Point mutations in a minibinder against Streptococcus UPF0342 protein NCTC8184_01019

The starting design is a 68-residue minibinder that lays two helices against a mostly helical surface of the Streptococcus UPF0342 protein NCTC8184_01019. Helix 1 covers a methionine-rich patch and the adjoining loop, while helix 2 runs along the target's helices with a mix of nonpolar and polar contacts. All structures and binding outcomes here are computational predictions, and none has been measured.

Target sequence: MANVYDLANELERAVRALPEYQAVLTAKAAIENDADAQVLWQDFLATQSKVQEMMQSGQMPSQEEQDEMSKLGEKIESNDLLKVYFDQQQRLSVYMSDIEKIVFAPMQDLM

Starting binder: STLPELFLEAMRQVRELVREFAREVARAARKGGSPEAREEIRRAAERTEFGLQQIVQNLLLDYWRSRR

Folding the sequences together gives this model.
Amino acid sequence: MANVYDLANELERAVRALPEYQAVLTAKAAIENDADAQVLWQDFLATQSKVQEMMQSGQMPSQEEQDEMSKLGEKIESNDLLKVYFDQQQRLSVYMSDIEKIVFAPMQDLM
Amino acid sequence: STLPELFLEAMRQVRELVREFAREVARAARKGGSPEAREEIRRAAERTEFGLQQIVQNLLLDYWRSRR
């Protein structure tokens, strides 16, 4: 039991030390310090919430909503800070997904 | 893939996530209404919410990449 918790703490430190993790932190801080990027970031969060509600209610996006999502994507693609953030976060997410599968493999056997 | 196609796949993933949450709730409820059971349900809800956010983020990023 104590060894498992010690290994988990070591894993947390190892993840925080990854160049991939540090790159996401740097990109996030850059967005937080840029007014234009912050506006786009808030627009992204709002859109994420709207889409989540559509999925939970079984609604498909209207053509107008699809056009709004496309326009946001164009704005995000033209903003270097958000592009870097999403690119780096996606790289980290793949790495974390692999770790999660390893850690939770025993739980899959019990289900 | 068109946005409607991506949306349908994401909704399939959401339904699976919700079914898993329901199983977690049922398991916790069999332990009665204890504070431990309520905390397990709360943690399951938090994991489910995070999973929903990830499904939506992936949908949006995949859609935006496909329009290039």
């Amino acid at each position: 039991m104590a060894n498992v918790y010690d290994l988990a703490n070591e894993l947390e430190r190892a993840v925080r030390a990854l160049p991939e993790y540090q790159a996401v932190l740097t990109a996030k801080a850059a967005i937080e310090n840029d007014a234009d990027a912050q506006v786009l970031w808030q627009d992204f969060l709002a859109t994420q919430s709207k889409v989540q509600e559509m999925m939970q209610s079984g609604q498909m996006p209207s053509q107008e909503e699809q056009d709004e999502m496309s326009k946001l994507g164009e704005k995000i693609e033209s903003n270097d800070l958000l592009k870097v953030y999403f690119d780096q976060q996606q790289r980290l997410s793949v790495y974390m997904s692999d770790i999660e599968k390893i850690v939770f493999a025993p739980m899959q056997d019990l289900m | 893939s068109t946005l409607p196609e991506l949306f349908l796949e994401a909704m399939r993933q959401v339904r699976e996530l919700v079914r898993e949450f329901a199983r977690e709730v049922a398991r916790a409820a069999r332990k009665g209404g204890s504070p431990e059971a309520r905390e397990e349900i709360r943690r399951a809800a938090e994991r489910t919410e995070f999973g929903l956010q990830q499904i939506v983020q992936n949908l949006l990023l995949d859609y935006w990449r496909s329009r290039r």

Each step makes one mutation in the parent, meaning the best design so far. Target residues are labelled as such, and all others are the binder's.

Step 1 is Q53M on helix 2, where the glutamine has a backbone hydrogen bond with target Q48. Taken on its own, the mutation appears neutral for predicted binding, so the parent stays. Methionine keeps that bond, plausibly because a backbone contact asks little of the side chain. The hydrogen bond from E49 to target Q52 disappears at no evident cost.

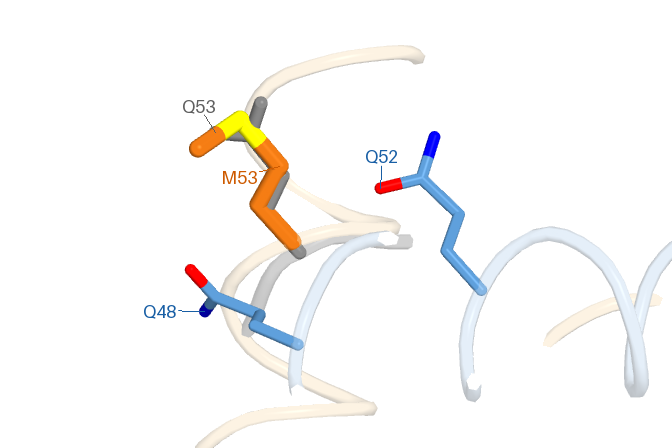
Q53M beside target Q48 and Q52, with the old side chain in gray, the new one in orange and target residues in blue. In every panel, a dashed line is a polar contact in that particular model; the description keeps to bonds found in a majority of the models.

Step 2 is L8M on helix 1, at a leucine that only grazes target M60. Predicted binding strength seems level with the parent, which is kept. The methionine finds no lasting contact, and neighboring F7 trades target V51 for target Q59. This position probably lies too near the edge of the interface for such a mild change to matter.

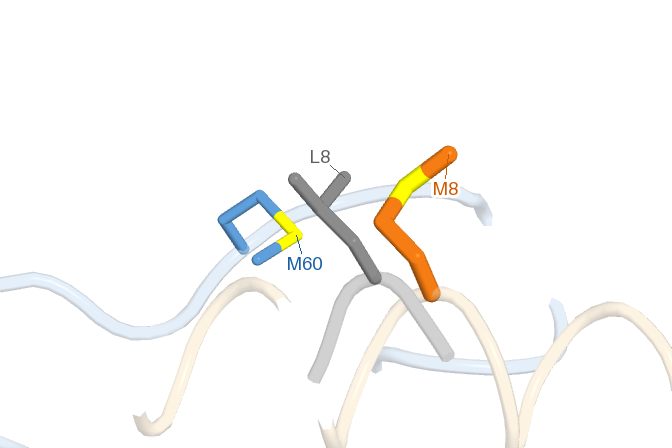
L8M with target M60.

Step 3, A10L, enlarges a helix 1 alanine that rests against target M55. Swapping in leucine is expected to leave a weaker binder, and it is not kept. The variant cannot be placed reliably on the target, so there are no new contacts to read. One possibility is that leucine crowds a space suited to a methyl group.

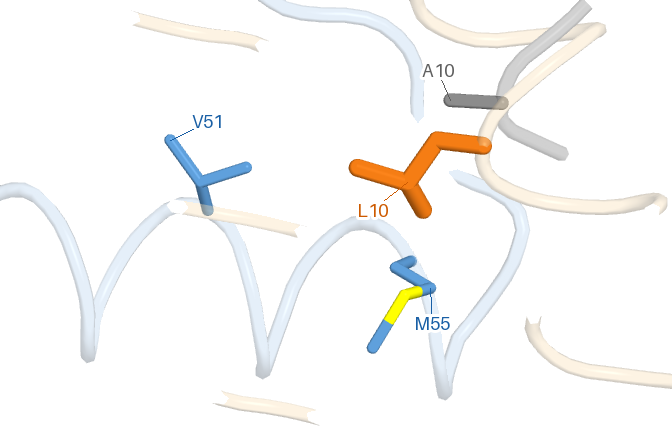
A10L with target V51 and M55.

Step 4 is Q53Y, back at the glutamine with the backbone hydrogen bond to target Q48. With tyrosine there, the binder is predicted to bind less readily, so Q53 stays. The bond survives, the ring leans on target Q48, and I55 reaches target M55. However, Q57 loses its contact with target F44 and its hydrogen bond to target Q89, and E49 lets go of target Q52. Since Q53M shed that last bond harmlessly, the ring's disturbance of Q57 is the likelier cause.

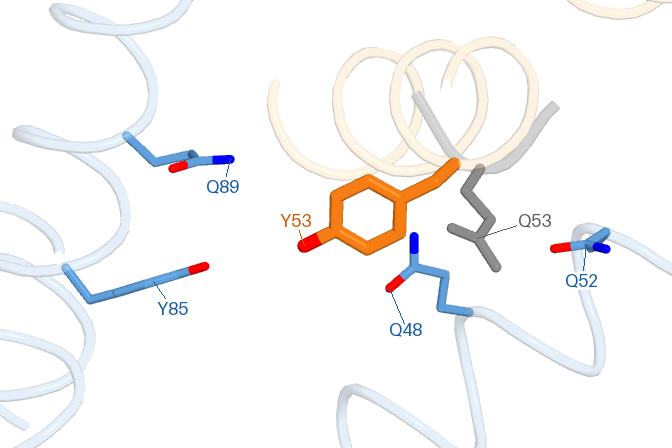
Q53Y among target Q48, Q52, Y85 and Q89.

Step 5 is L3F, early in helix 1, where leucine sits against target P61, Q66 and M69. By itself, this mutation is predicted to favor binding, and the variant becomes the parent. Phenylalanine holds those contacts and adds target M60. Nearby, F7 shifts from target V51 to target Q59, M11 leaves target G58, and V14 leaves target M55. The larger ring probably fills the nonpolar space beside the target's loop well enough to outweigh those losses.

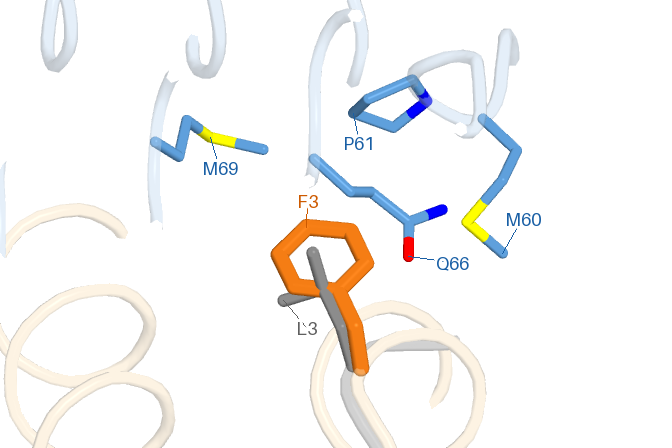
L3F with target M60, P61, Q66 and M69.

Step 6, F7I, replaces the ring one turn along helix 1, which lies across target M55, Q59, M60 and P61. Computed binding strength is far lower than for the parent, and F7 is retained. Isoleucine reaches only target M60 and P61. F3 also loses target M60, V56 loses target M55, and E49 loses its hydrogen bond to target Q52. A short, branched side chain apparently cannot bridge the target's helix and loop as the flat ring does.

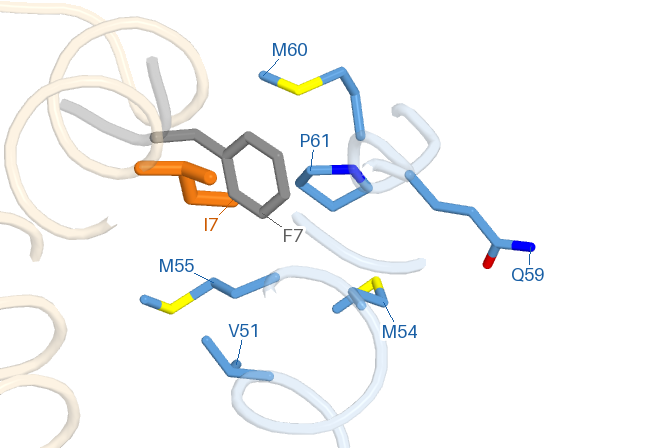
F7I among target V51, M54, M55, Q59, M60 and P61.

Step 7 is Q57L on helix 2. The glutamine touches target F44 and F86 and hydrogen-bonds to target Q89. Swapping in leucine is predicted to give an about equally good binder, so the parent is unchanged. Leucine contacts the same residues without the hydrogen bond, and I55 picks up target M55. Nonpolar contact with the target's aromatic rings may make up for the missing polar interaction.

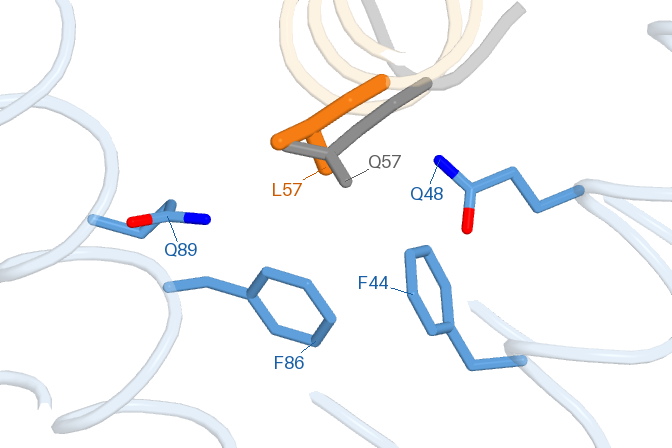
Q57L with target F44, Q48, F86 and Q89.

Step 8, F3Y, adds a hydroxyl to the ring nestled among target M60, P61, Q66 and M69. The binder is now predicted to bind far less readily, and phenylalanine stays. No dependable bound arrangement emerges, so contacts cannot explain the drop. A reasonable guess is that the hydroxyl lands in a snug, largely nonpolar spot with no hydrogen-bonding partner.

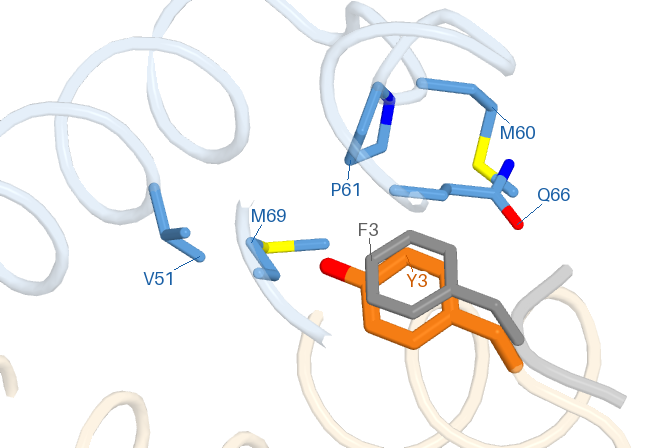
F3Y among target V51, M60, P61, Q66 and M69.

Step 9 is R68K, at the binder's C-terminus just beyond helix 2, where arginine forms a salt bridge with target E77. Taken alone, it appears to leave modelled binding about the same, and R68 remains. Lysine makes the same salt bridge, which suggests that either positively charged side chain can serve here.

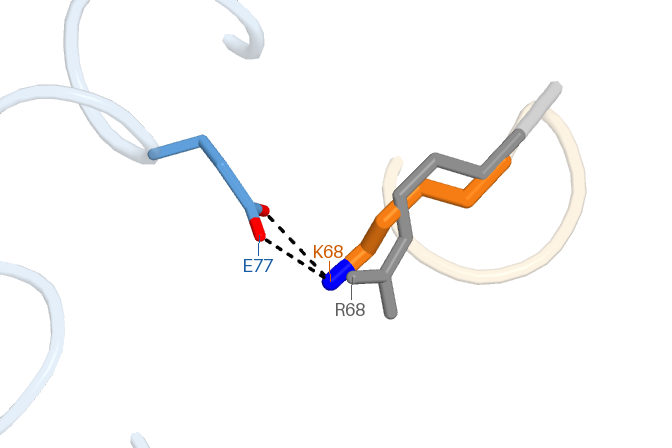
R68K with target E77.

Step 10 is L60S, at a helix 2 leucine that presses against target T47 and Q48 in the middle of the interface. Predicted binding for the variant falls far below the parent's, so it is set aside. Its position on the target is too uncertain to assign contacts. Small, polar serine would probably leave a gap where leucine buries nonpolar surface, and it is also less favorable in a helix.

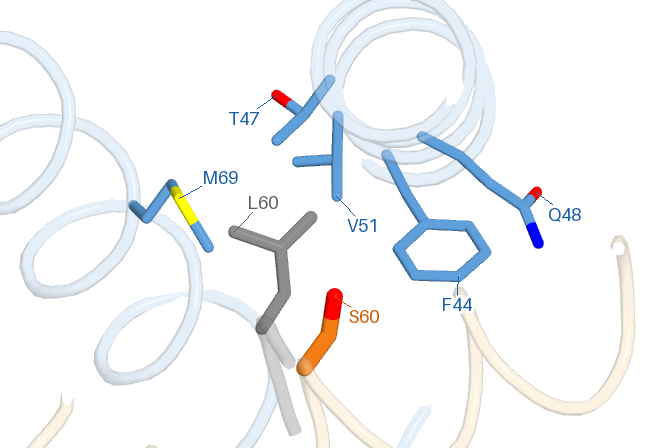
L60S among target F44, T47, Q48, V51 and M69.

Step 11 is W64N, toward the end of helix 2. The tryptophan fits against target F44, L72, G73 and I76 and hydrogen-bonds to the backbone of target M69. Putting in asparagine is expected to make a much weaker binder, and W64 stays. There is no trustworthy model of this complex. Asparagine can donate a hydrogen bond, but it presumably cannot replace the broad indole surface in this hydrophobic pocket.

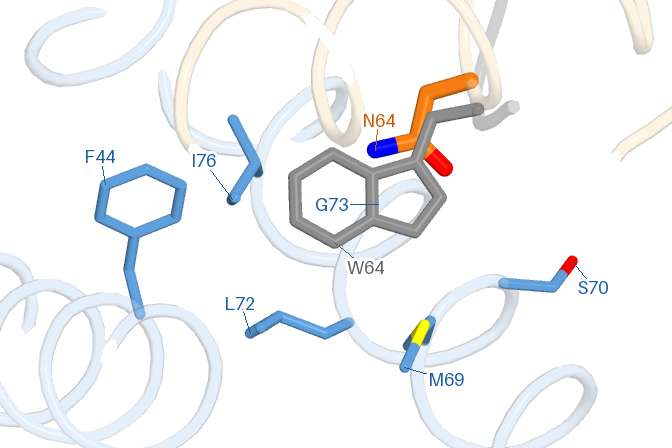
W64N with target F44, M69, L72, G73 and I76.

Step 12, A10V, returns to the alanine facing target M55. Carrying valine, the binder is predicted to engage the target less readily, so alanine is kept. Valine still touches target M55, but F3 loses target M60. Together with A10L, this suggests that extra bulk here nudges helix 1 out of its seat. Valine's lower preference for helices may add to the cost.

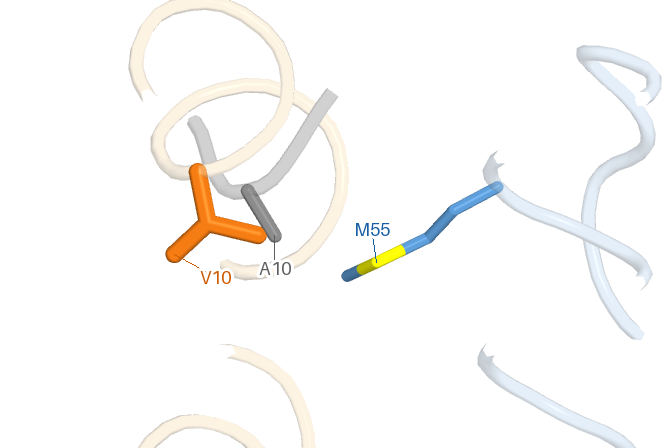
A10V with target M55.

Step 13 is Q57H, at the glutamine that meets target F44 and F86 and hydrogen-bonds to target Q89. On its own, it is predicted to disfavor binding strongly, and it is dropped. Histidine touches target F86 and Q89 but has neither the hydrogen bond nor the contact with target F44. A10 also loses target M55, and Q53 its backbone bond with target Q48. Leucine managed without the bond to target Q89, so the likelier problem is a rigid ring that fits poorly and misses target F44.

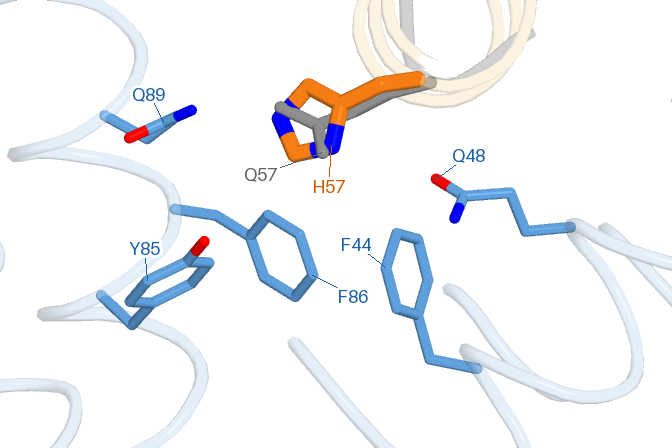
Q57H among target F44, Q48, Y85, F86 and Q89.

Step 14 is Y63L on helix 2, where the parent's tyrosine hydrogen-bonds to target S70. Modelled binding strength comes out lower than for the parent, so Y63 stays. Leucine rests on target M69 instead, and M11 regains target G58, while F3 loses target M60 and the salt bridge from R68 to target E77 breaks. The new nonpolar contacts seem too little to repay the lost interactions.

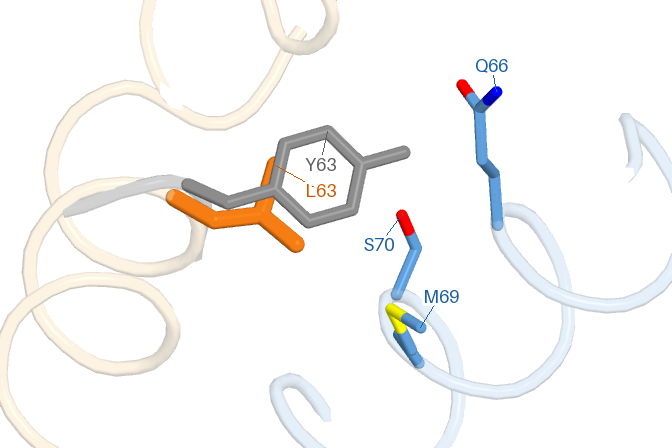
Y63L with target Q66, M69 and S70.

Step 15, W64H, puts a smaller aromatic ring in place of the tryptophan that contacts target F44, L72, G73 and I76 and bonds to the backbone of target M69. The swap is predicted to leave a far weaker binder and is not carried forward. The variant settles into no reliable position on the target. Histidine also offers a ring NH, so its smaller size and greater polarity are the likely trouble.

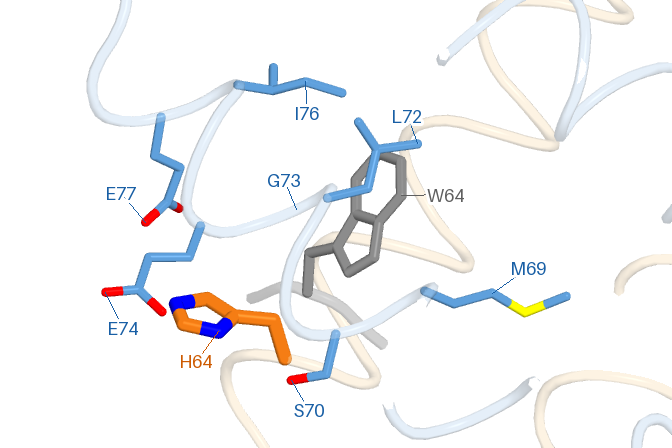
W64H with target M69, L72, G73 and I76.

Step 16 is R67L, at the end of helix 2. The arginine lies against target S70, hydrogen-bonds to its backbone and forms a salt bridge with target E74. With leucine, the binder is predicted to bind more readily, and L3F+R67L becomes the parent. Leucine keeps only the packing against target S70, so the contacts alone do not explain the gain. Perhaps exposed polar bonds are worth little in competition with water, and a less flexible side chain covers the spot more cheaply.

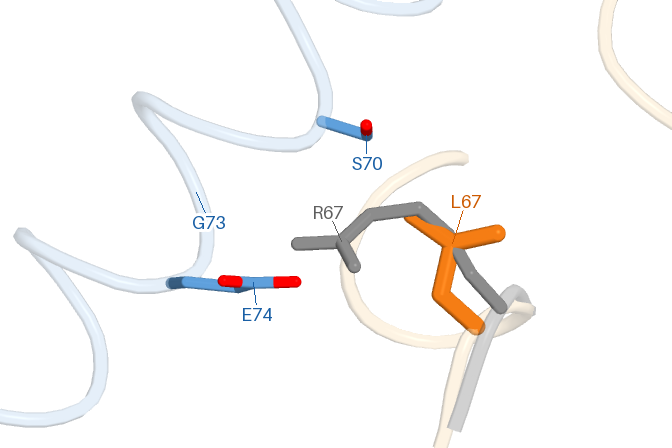
R67L with target S70, G73 and E74.

Step 17 is L59F, at a helix 2 leucine touching target M55. Taken on its own, the mutation appears to improve predicted binding, making L3F+R67L+L59F the parent. The ring spans target V51 and M55. On helix 1, F7 gains target M54, M11 gains target G58 and V14 gains target M55. On helix 2, V56 gives up target M55, L60 gives up target Q48, and Y63 no longer packs against target S70. Phenylalanine probably fills this nonpolar patch more fully and helps helix 1 settle against it.

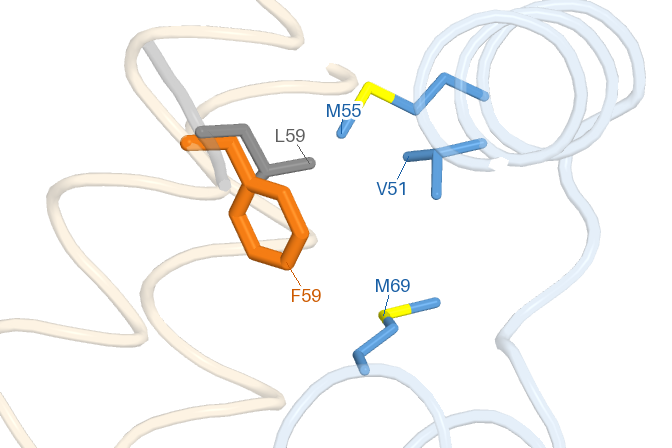
L59F with target V51, M55 and M69.

Step 18, W64L, puts an aliphatic side chain where tryptophan meets target F44, L72, G73 and I76 and bonds to the backbone of target M69. Binding strength is computed to be far below the parent's, and tryptophan is retained. Leucine touches target F44 and F86, giving up the rest of the pocket and the hydrogen bond. Other contacts shift too: Y63 gains target M69, for example, while F3 loses target M60 and Q53 its bond with target Q48. Read alongside W64N and W64H, this suggests the pocket needs the indole's size and shape as well as its hydrophobicity.

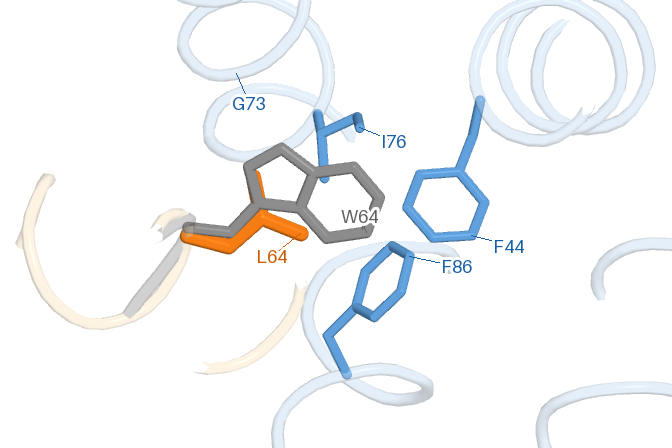
W64L with target F44, G73, I76 and F86, with the old binder superimposed on the new pose.

Step 19 is A10I, again at the alanine against target M55. Swapping in isoleucine is expected to weaken binding, so the parent stands. Isoleucine keeps that contact, R15 and V18 reach target Q56, and L60 regains target Q48, but F7 loses target M54 and Q59. As with leucine and valine, added bulk may displace helix 1, here at the expense of F7.

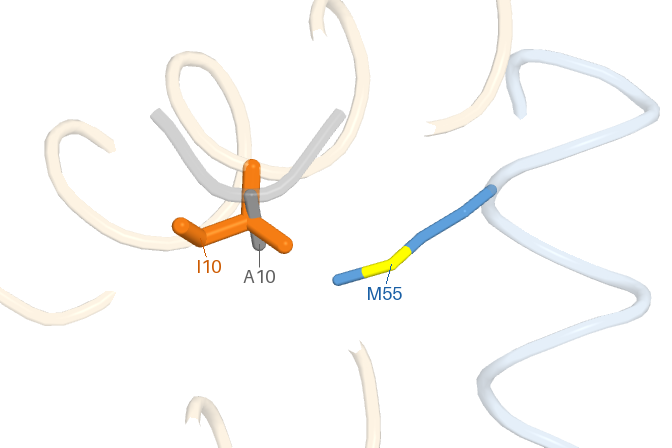
A10I with target M55.

The best design overall is L3F+L59F+R67L. It is predicted to bind far better than the start, and its interface is modelled with confidence.

Final binder: STFPELFLEAMRQVRELVREFAREVARAARKGGSPEAREEIRRAAERTEFGLQQIVQNFLLDYWRSLR

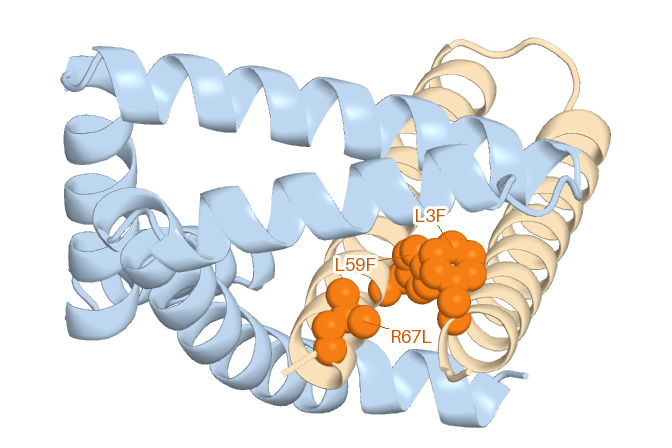
The whole final complex, with the target in pale blue, the binder in pale orange and the side chains that differ from the start as orange spheres.

Against this target, the predictions favor large nonpolar rings over the methionine-rich surface: F3 against target M60, P61, Q66 and M69, F7 stretching from target M54 and M55 to the loop, and F59 on target V51 and M55. Further along helix 2, they favor leucine at 60 and tryptophan at 64, the latter filling the pocket lined by target F44, L72, G73 and I76. Near target S70, they prefer a hydrogen-bonding tyrosine over leucine at 63, but leucine over arginine at 67.

There is some latitude, with methionine tolerated at 8 or 53, lysine at 68, and leucine at 57, where it still reaches target F44. The predictions argue against enlarging A10, adding a hydroxyl to F3, or placing tyrosine at 53 or histidine at 57, and they strongly disfavor shrinking F7, L60 or W64.